# Tuning a nanobody against the Veg protein

Veg is a small protein from bacteria of the phylum Bacillota. The site addressed here consists mostly of β-strands, with neighbouring loops, and mixes aromatic, aliphatic and polar side chains.

Target sequence: MPDYNAIGEIKDSLEQCVGKKIKLKANGGRKKVIEKEGILENTYPSLFIIRVDESSFSQRFTFNYADVLTKTVELTLIDDKQWNLAAK

The binder was a 120-residue nanobody (VHH), starting from this sequence: QVQLQESGGGLVQPGGSLRLSCAASGSVSNIVLTGWYRQAPGKQREQVATIISDGSLWYADSVKGRFTISRDNAKNTVYLQMNSLKPEDTAVYYCNAEYLIGIYLTDSSWGQGTQVTVSS

A model of the two together, with the target as the first chain:
């Protein structure tokens, strides 16, 4: 079980990224994987919200900070070259 | 599917107090957060206070120390106690709930709004 310092560090890091573009990859259950690009819309004391804008509608996904620590959800900041091709 | 009904708005003098109520019905067990937003004429809607299902709270800096959000789970009602009201608190106040419709996926519900006017 990760300690509360690690959760706090994840929370602090995400608070600095509100409004930024993020790629999320999450286990949706039953071998389903959720892969989306969106905006970190809000951080709250115990959870955060990512908004995914589709062409005609928006979706919101909620996660706990522990979900990041356990890699239940994986987040990558899309600032430039999130596809920067691990080939460097 | 969550329905929200606000009440408690009105006209009050500066320095006065009001308590807003937001009664929730429908799939209330799926609510992950409930909060209050406000919109003054000619301004964008802004978040005021939010309560998370685990009881943790969030407040905008402009209302800290003056407003208190609370929840009565038996009544499925969230309250906003507004003290030391200022003319700049004048706005339509909207209740909002975010609730689960999938494993992480949520949807939003909004109330119709209640007017708060702070004027001498």
């Amino acid at each position: 079980m990760p300690d509360y310092n690690a959760i706090g560090e994840i929370k602090d890091s995400l608070e600095q990224c509100v409004g930024k573009k993020i790629k999320l990859k999450a286990n949706g259950g039953r071998k389903k994987v959720i892969e989306k690009e969106g905006i970190l819309e809000n951080t709250y004391p115990s959870l955060f919200i990512i908004r995914v804008d589709e062409s005609s509608f928006s979706q919101r996904f909620t996660f706990n900070y522990a979900d990041v620590l356990t890699k239940t959800v994986e987040l990558t900041l899309i600032d430039d070259k999130q596809w920067n091709l691990a080939a460097k | 599917q969550v329905q929200l009904q606000e009440s408690g708005g009105g006209l009050v003098q500066p320095g006065g107090s009001l308590r807003l109520s937001c009664a929730a019905s429908g799939s209330v067990s799926n609510i992950v957060l409930t909060g209050w937003y406000r919109q003054a004429p000619g301004k964008q809607r802004e978040q005021v206070a939010t309560i998370i299902s685990d009881g943790s709270l969030w407040y905008a800096d402009s209302v800290k120390g003056r407003f208190t959000i609370s929840r009565d789970n038996a009544k499925n009602t969230v309250y906003l106690q507004m003290n030391s009201l200022k003319p700049e608190d004048t706005a339509v106040y909207y209740c909002n709930a975010e609730y689960l419709i999938g494993i992480y996926l949520t949807d939003s519900s909004w109330g119709q709004g209640t007017q708060v006017t702070v004027s001498s």

Residues are numbered sequentially along each chain, not by an antibody scheme. Nothing was tested at the bench: all structures and binding effects are model predictions.

Initially, binder L33 in CDR1, framework Q47 and much of CDR2 gathered around target Y44 to L47. CDR3 ran alongside the target strand carrying R60 and T62, paired with it through backbone hydrogen bonds. Each variant made one or more swaps in the binder and was compared with the baseline, the best design up to that point.

## 1. L100→R

L100→R, in CDR3, outperformed the starting design in silico and became the baseline. Like the leucine, the arginine only grazed target T62. Binder Y104, however, gained contact with target A26 and a hydrogen bond to the backbone of target N27, so the benefit may have been indirect, through the seating of the loop.

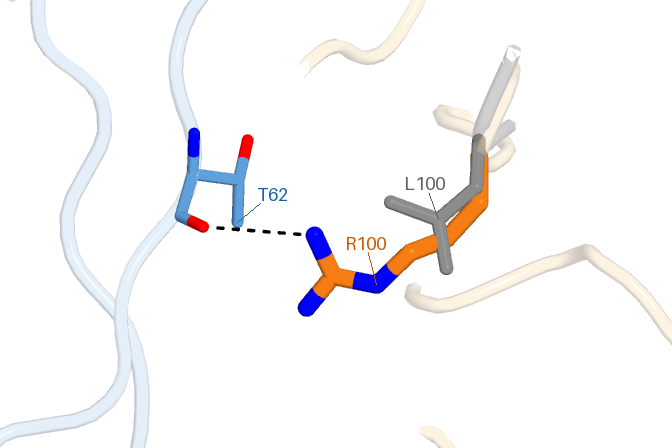
L100→R near target T62, with the old side chain gray, the new one orange and target residues blue. The close-ups each come from a single predicted structure, whose polar contacts are dashed; only those that persist from model to model count as bonds in the text.

## 2. T106→Y

T106→Y, in CDR3, came out far behind in the prediction. The threonine had paired its backbone with target R60 while touching and hydrogen-bonding to target T62. With tyrosine, the complex could not be placed reliably; the ring may have been too bulky for this spot.

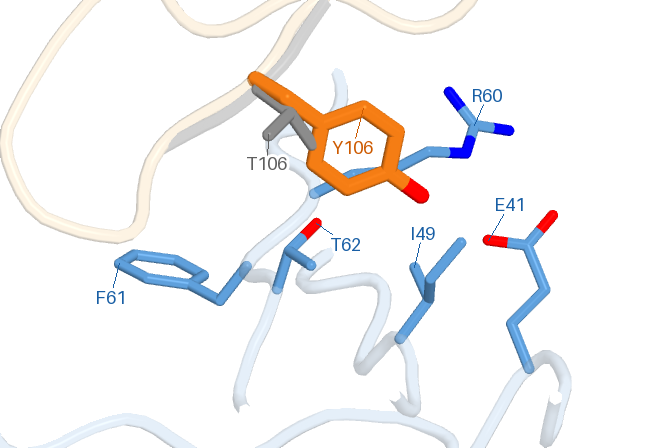
T106→Y with target I49, R60 and T62.

## 3. Y104→L

Y104→L, also in CDR3, underperformed badly in silico. The tyrosine had rested against target A26, I34 and F63 and hydrogen-bonded to the backbones of N27 and T62. Leucine gave no trustworthy binding geometry, suggesting that a greasy side chain alone could not replace a polar ring.

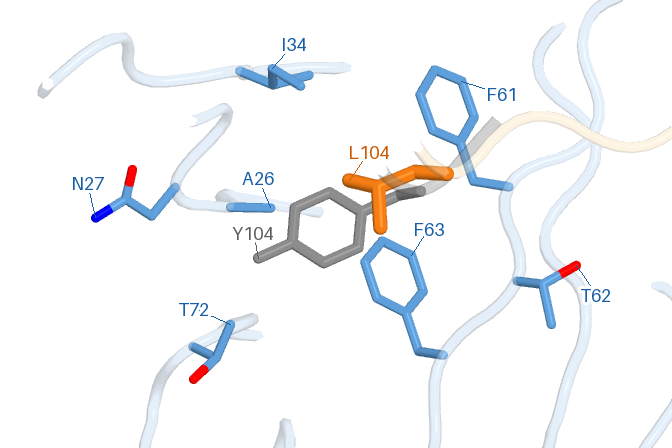
Y104→L among target A26, N27, I34 and F63.

## 4. D54→E + E98→V

D54→E + E98→V, in CDR2 and CDR3 respectively, was predicted to weaken binding. Binder E54 kept the hydrogen bond to target S46. Valine at 98 gave up a salt bridge to target R60 and hardly reached target I49, which the glutamate had lain against. Those losses were a plausible cause, though neither swap was tested alone.

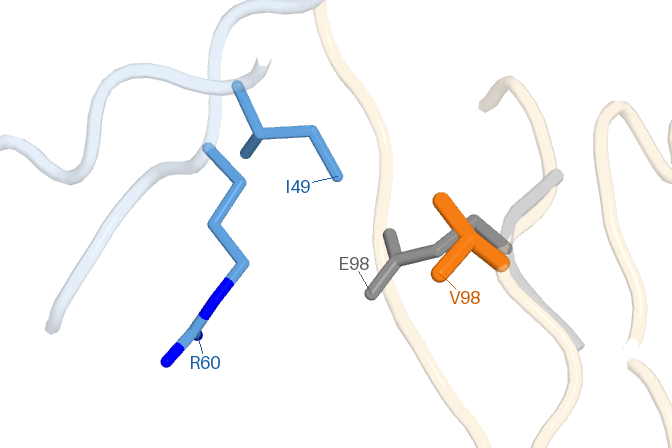
E98→V with target I49 and R60.

## 5. Y104→H

Y104→H came out level in the prediction, and the baseline kept its tyrosine. Histidine lost target A26 and I34 but retained F63 and the hydrogen bonds to the N27 and T62 backbones. A smaller ring apparently sufficed if it could still reach N27 with a polar group.

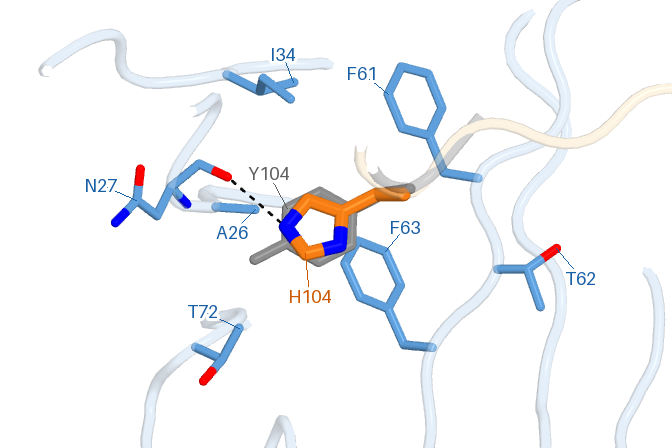
Y104→H among target A26, N27, I34 and F63.

## 6. R100→H + T106→D

The CDR3 pair R100→H + T106→D was predicted to weaken binding sharply. Histidine still only brushed target T62, while aspartate kept the hydrogen bonds to target R60 and T62 and leaned on R60 without forming a salt bridge. Binder Y104 lost its hold on target N27 and I34, hinting that one or both swaps disturbed the loop.

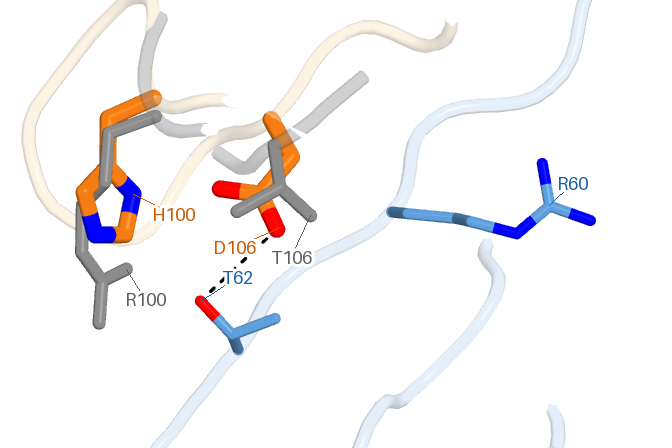
R100→H + T106→D with target R60 and T62.

## 7. Y104→D

Y104→D fell far behind the baseline in the prediction. Aspartate kept the backbone bond to target T62 and contact with F63, but lost A26, N27 and I34. It was probably too short, and its charge ill suited to a largely nonpolar patch. Binder E98 also ended up near the like-charged target E41.

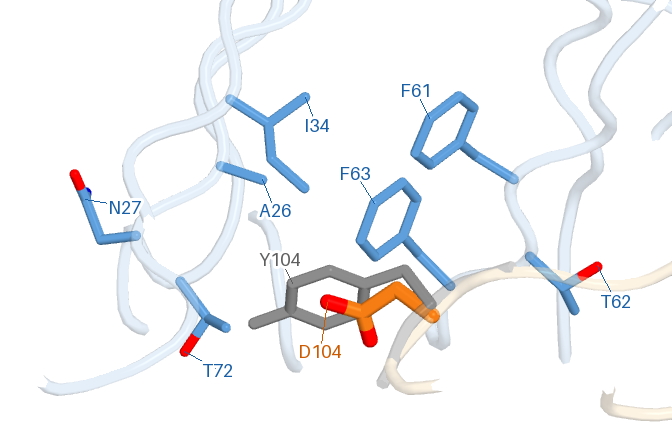
Y104→D among target A26, N27, I34 and F63.

## 8. S56→V

S56→V, in CDR2, underperformed in silico. Both side chains sat against target P45, so the contacts did not explain the result. Valine does lack the hydroxyl that let serine hydrogen-bond to target S46 in some other models.

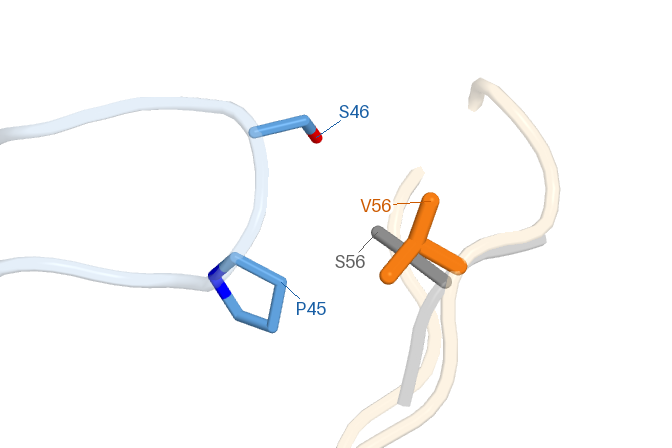
S56→V beside target P45 and S46.

## 9. T106→I

T106→I was predicted to strengthen binding and was carried forward. Isoleucine surrendered the hydrogen bond to target T62 but kept the backbone pairing with R60 and nestled against I49, R60 and T62. Binder Y104 also reached target F61. Being β-branched like threonine, isoleucine suits a strand, and its extra nonpolar surface probably filled the space better.

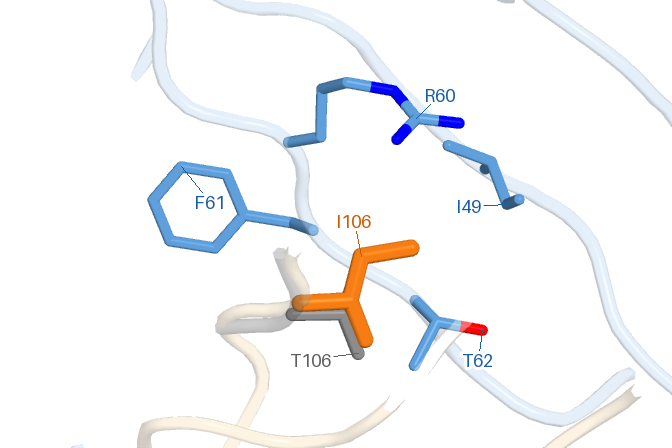
T106→I with target I49, R60 and T62.

## 10. V32→I + Y104→Q

V32→I + Y104→Q came out behind in the prediction. In CDR1, position 32 traded a faint contact with target L47 for a firmer one with T62. Glutamine at 104 held target T62 and F63 but lost A26, N27, I34 and F61. Binder S56 and E98 picked up target S46 and I49, respectively. The missing ring was the likelier cause, though it was not isolated.

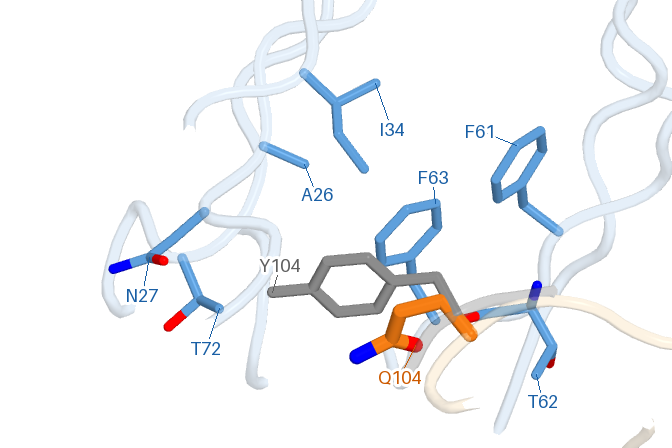
Y104→Q among target A26, N27, I34, F61 and F63.

## 11. Y104→D

On the baseline carrying I106, Y104→D underperformed in silico. Aspartate retained only the backbone bond to target T62 and contact with F63. Strand pairing thus survived, which pointed to the lost side-chain contacts as the cost.

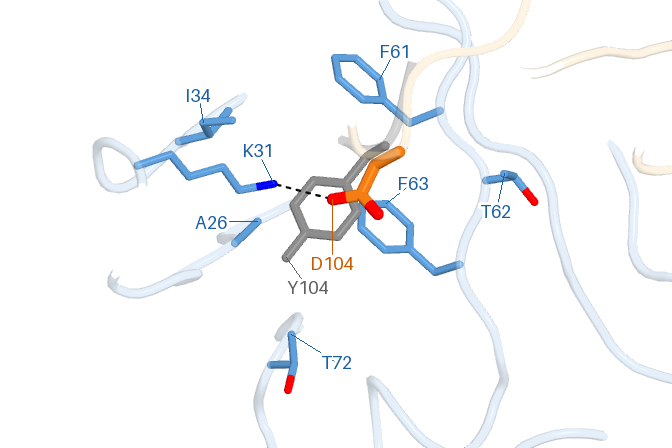
Y104→D with target A26, I34, F61 and F63.

## 12. T50→I

T50→I, in CDR2, left predicted binding about unchanged and was not kept. Either residue lay against target Y44, and binder I52 gained contact with target L47. The threonine hydroxyl seemed dispensable, but extra nonpolar bulk brought no clear benefit.

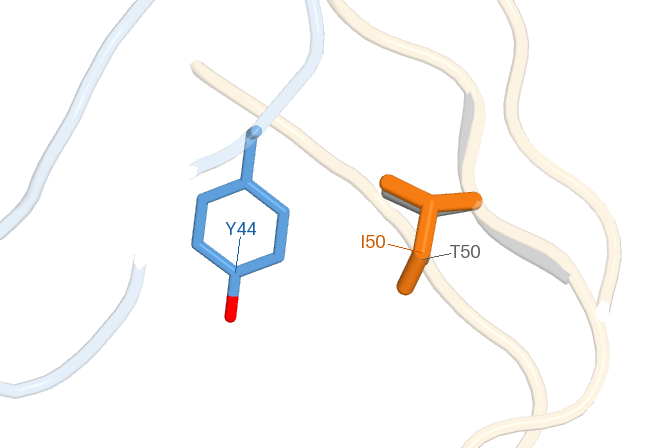
T50→I against target Y44.

## 13. W58→Y

W58→Y, in CDR2, performed on a par with the baseline in silico, so tryptophan stayed. Tyrosine met target P45 more fully, and binder S56 gained a hydrogen bond to target S46. Aromatic rings stack well on proline, and either seemed adequate here.

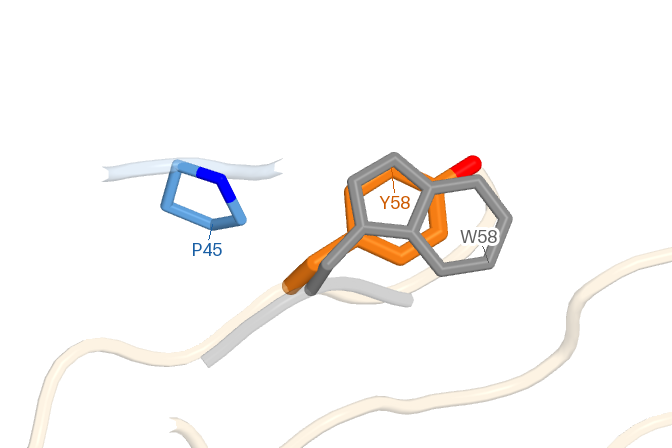
W58→Y against target P45.

## 14. S56→D + I106→S

S56→D + I106→S was predicted to weaken binding. Aspartate stayed against target P45. Serine at 106 kept the backbone pairing and hydrogen-bonded to target T62, but gave up the nonpolar contacts with I49, R60 and T62. Binder Y104 lost target I34 and F61, and binder S108 its hydrogen bond to target R60, although binder I103 gained target G28. This fitted a preference for nonpolar bulk at 106, but the swap at 56 may have contributed.

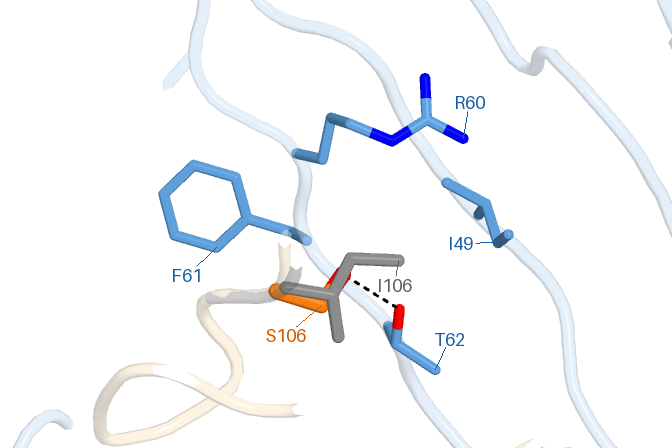
I106→S with target I49, R60 and T62.

## 15. S56→T + E98→F

S56→T + E98→F underperformed by a wide margin in silico. Threonine still touched target P45, and phenylalanine replaced the salt bridge to target R60 with nonpolar contact. CDR3 appeared to shift: binder I103 engaged target F61 and the T62 backbone, binder L105 reached target I49, and binder Y104 lost target A26, N27 and I34. Neither swap could be singled out.

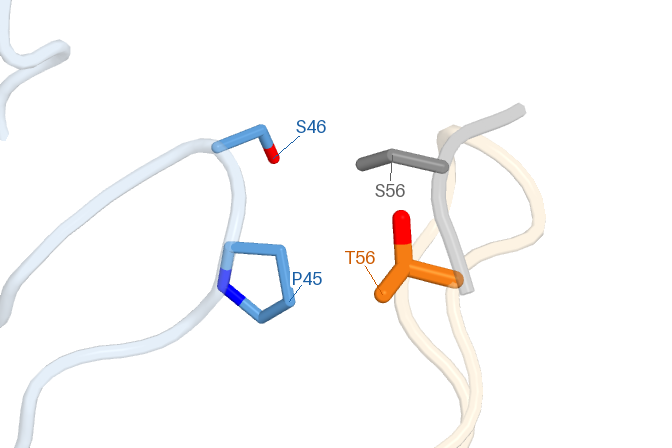
S56→T beside target P45 and S46.

## 16. E98→F + L105→E

E98→F + L105→E, both in CDR3, came out ahead in the prediction and became the baseline. Phenylalanine gave up the salt bridge but lay against both target I49 and R60. Glutamate at 105 kept leucine's contact with target F61 and now hydrogen-bonded to Q59.

Binder I52, S56 and W58 gained contacts with target L47, S46 and Y44, respectively, while binder S108 lost its bond to target R60. Because F98 also appeared in variant 15, its value probably depended on the accompanying swap, and the credit belonged to the pair.

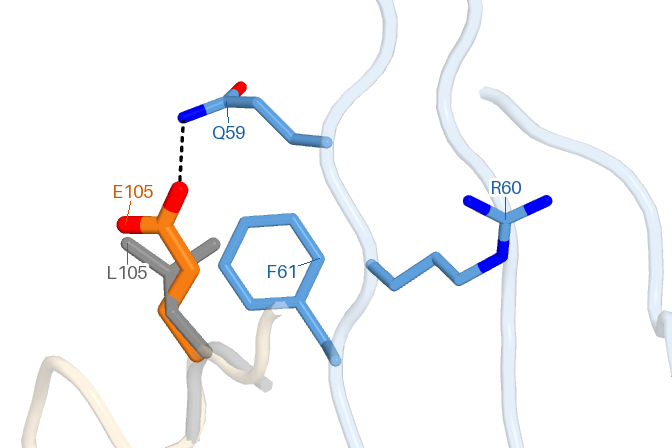
L105→E with target Q59, R60 and F61.

## 17. L33→V + Y104→E

L33→V + Y104→E was predicted to weaken binding greatly. In CDR1, valine kept target Y44 and added L47, but binder Q47 and W58 both let go of Y44. Glutamate at 104, like aspartate, held only target T62 and F63. Both ends of the interface suffered, so either swap could have mattered.

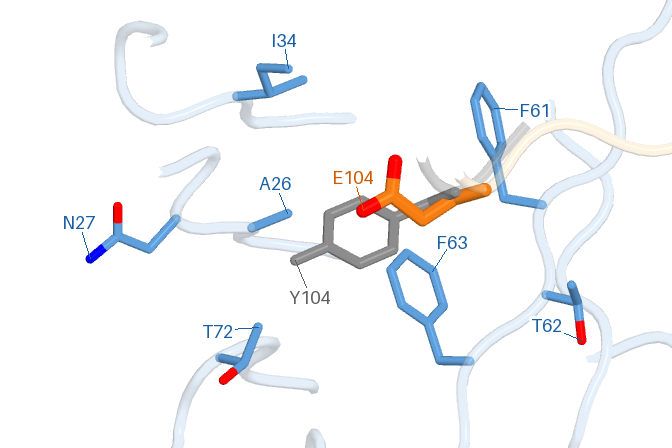
Y104→E among target A26, N27, I34, F61 and F63.

## 18. I52→V + I103→L

I52→V + I103→L made little difference in the prediction and was not adopted. In CDR2, the shorter valine kept target L47 but lost Y44; in CDR3, leucine settled closer to target G28. Binder Q47 and W58 also lost target Y44, and binder S56 its bond to target S46. The contacts did not explain why these losses cost so little.

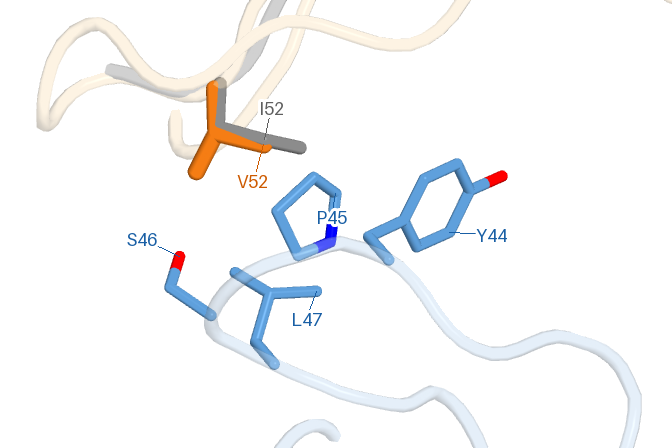
I52→V with target Y44 and L47.

## 19. Y104→D

With F98 and E105 in place, Y104→D came out behind in the prediction. Aspartate again lost target A26, N27, I34 and F61. Binder L33, Y37 and I52 gained contacts with target L47, Y44 and P45, respectively, while binder W58 lost Y44. These rearrangements apparently could not make up for the ring.

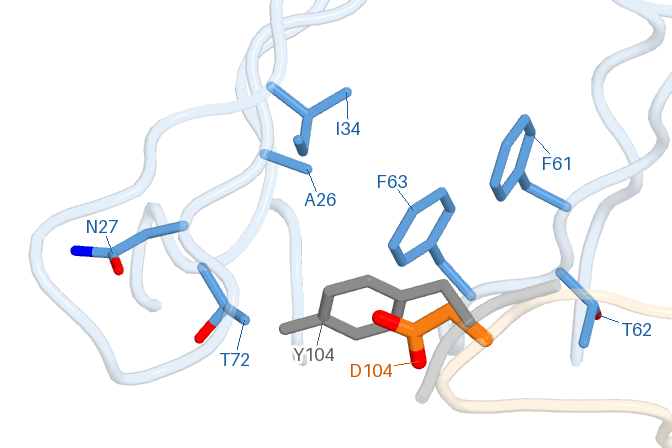
Y104→D among target A26, N27, I34, F61 and F63.

## The resulting design

Variant 16 was the best overall, carrying E98→F + L100→R + L105→E + T106→I, all in CDR3. It far outperformed the starting design in silico, and its interface was modelled with confidence.

Final sequence: QVQLQESGGGLVQPGGSLRLSCAASGSVSNIVLTGWYRQAPGKQREQVATIISDGSLWYADSVKGRFTISRDNAKNTVYLQMNSLKPEDTAVYYCNAFYRIGIYEIDSSWGQGTQVTVSS

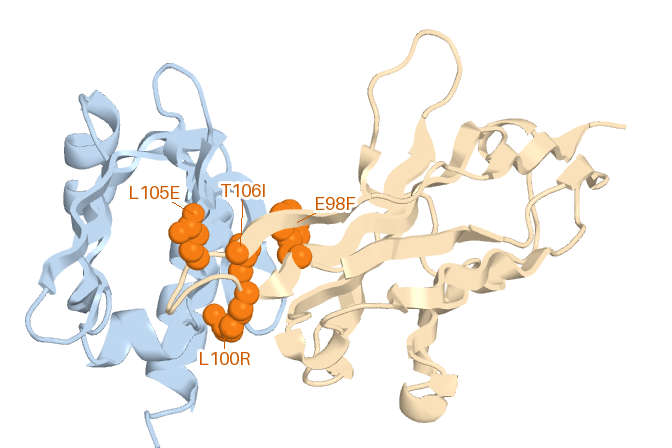
The final complex, with the target pale blue, the binder pale orange and the changed side chains as orange spheres.

## What this target wants

The predictions favored a CDR3 paired with the backbone of target R60 and T62 through binder positions 106 and 104. At 104 they favored a polar ring, tyrosine or histidine, able to touch target F63 and hydrogen-bond to N27; leucine and aspartate fared poorly, as did variants carrying glutamine or glutamate. At 106 they favored a medium, branched, nonpolar side chain reaching target I49, and disfavored tyrosine and variants carrying serine or aspartate. Arginine was preferred to leucine at 100, while F98 and E105 are best treated as a pair.

Around target Y44 to L47, binder L33, T50, I52 and W58 supplied the close contacts, and binder Q47, D54 and S56 the hydrogen bonds. The predictions tolerated modest changes at 50, 52 and 58, but favored keeping serine at 56, since every variant replacing it came out behind.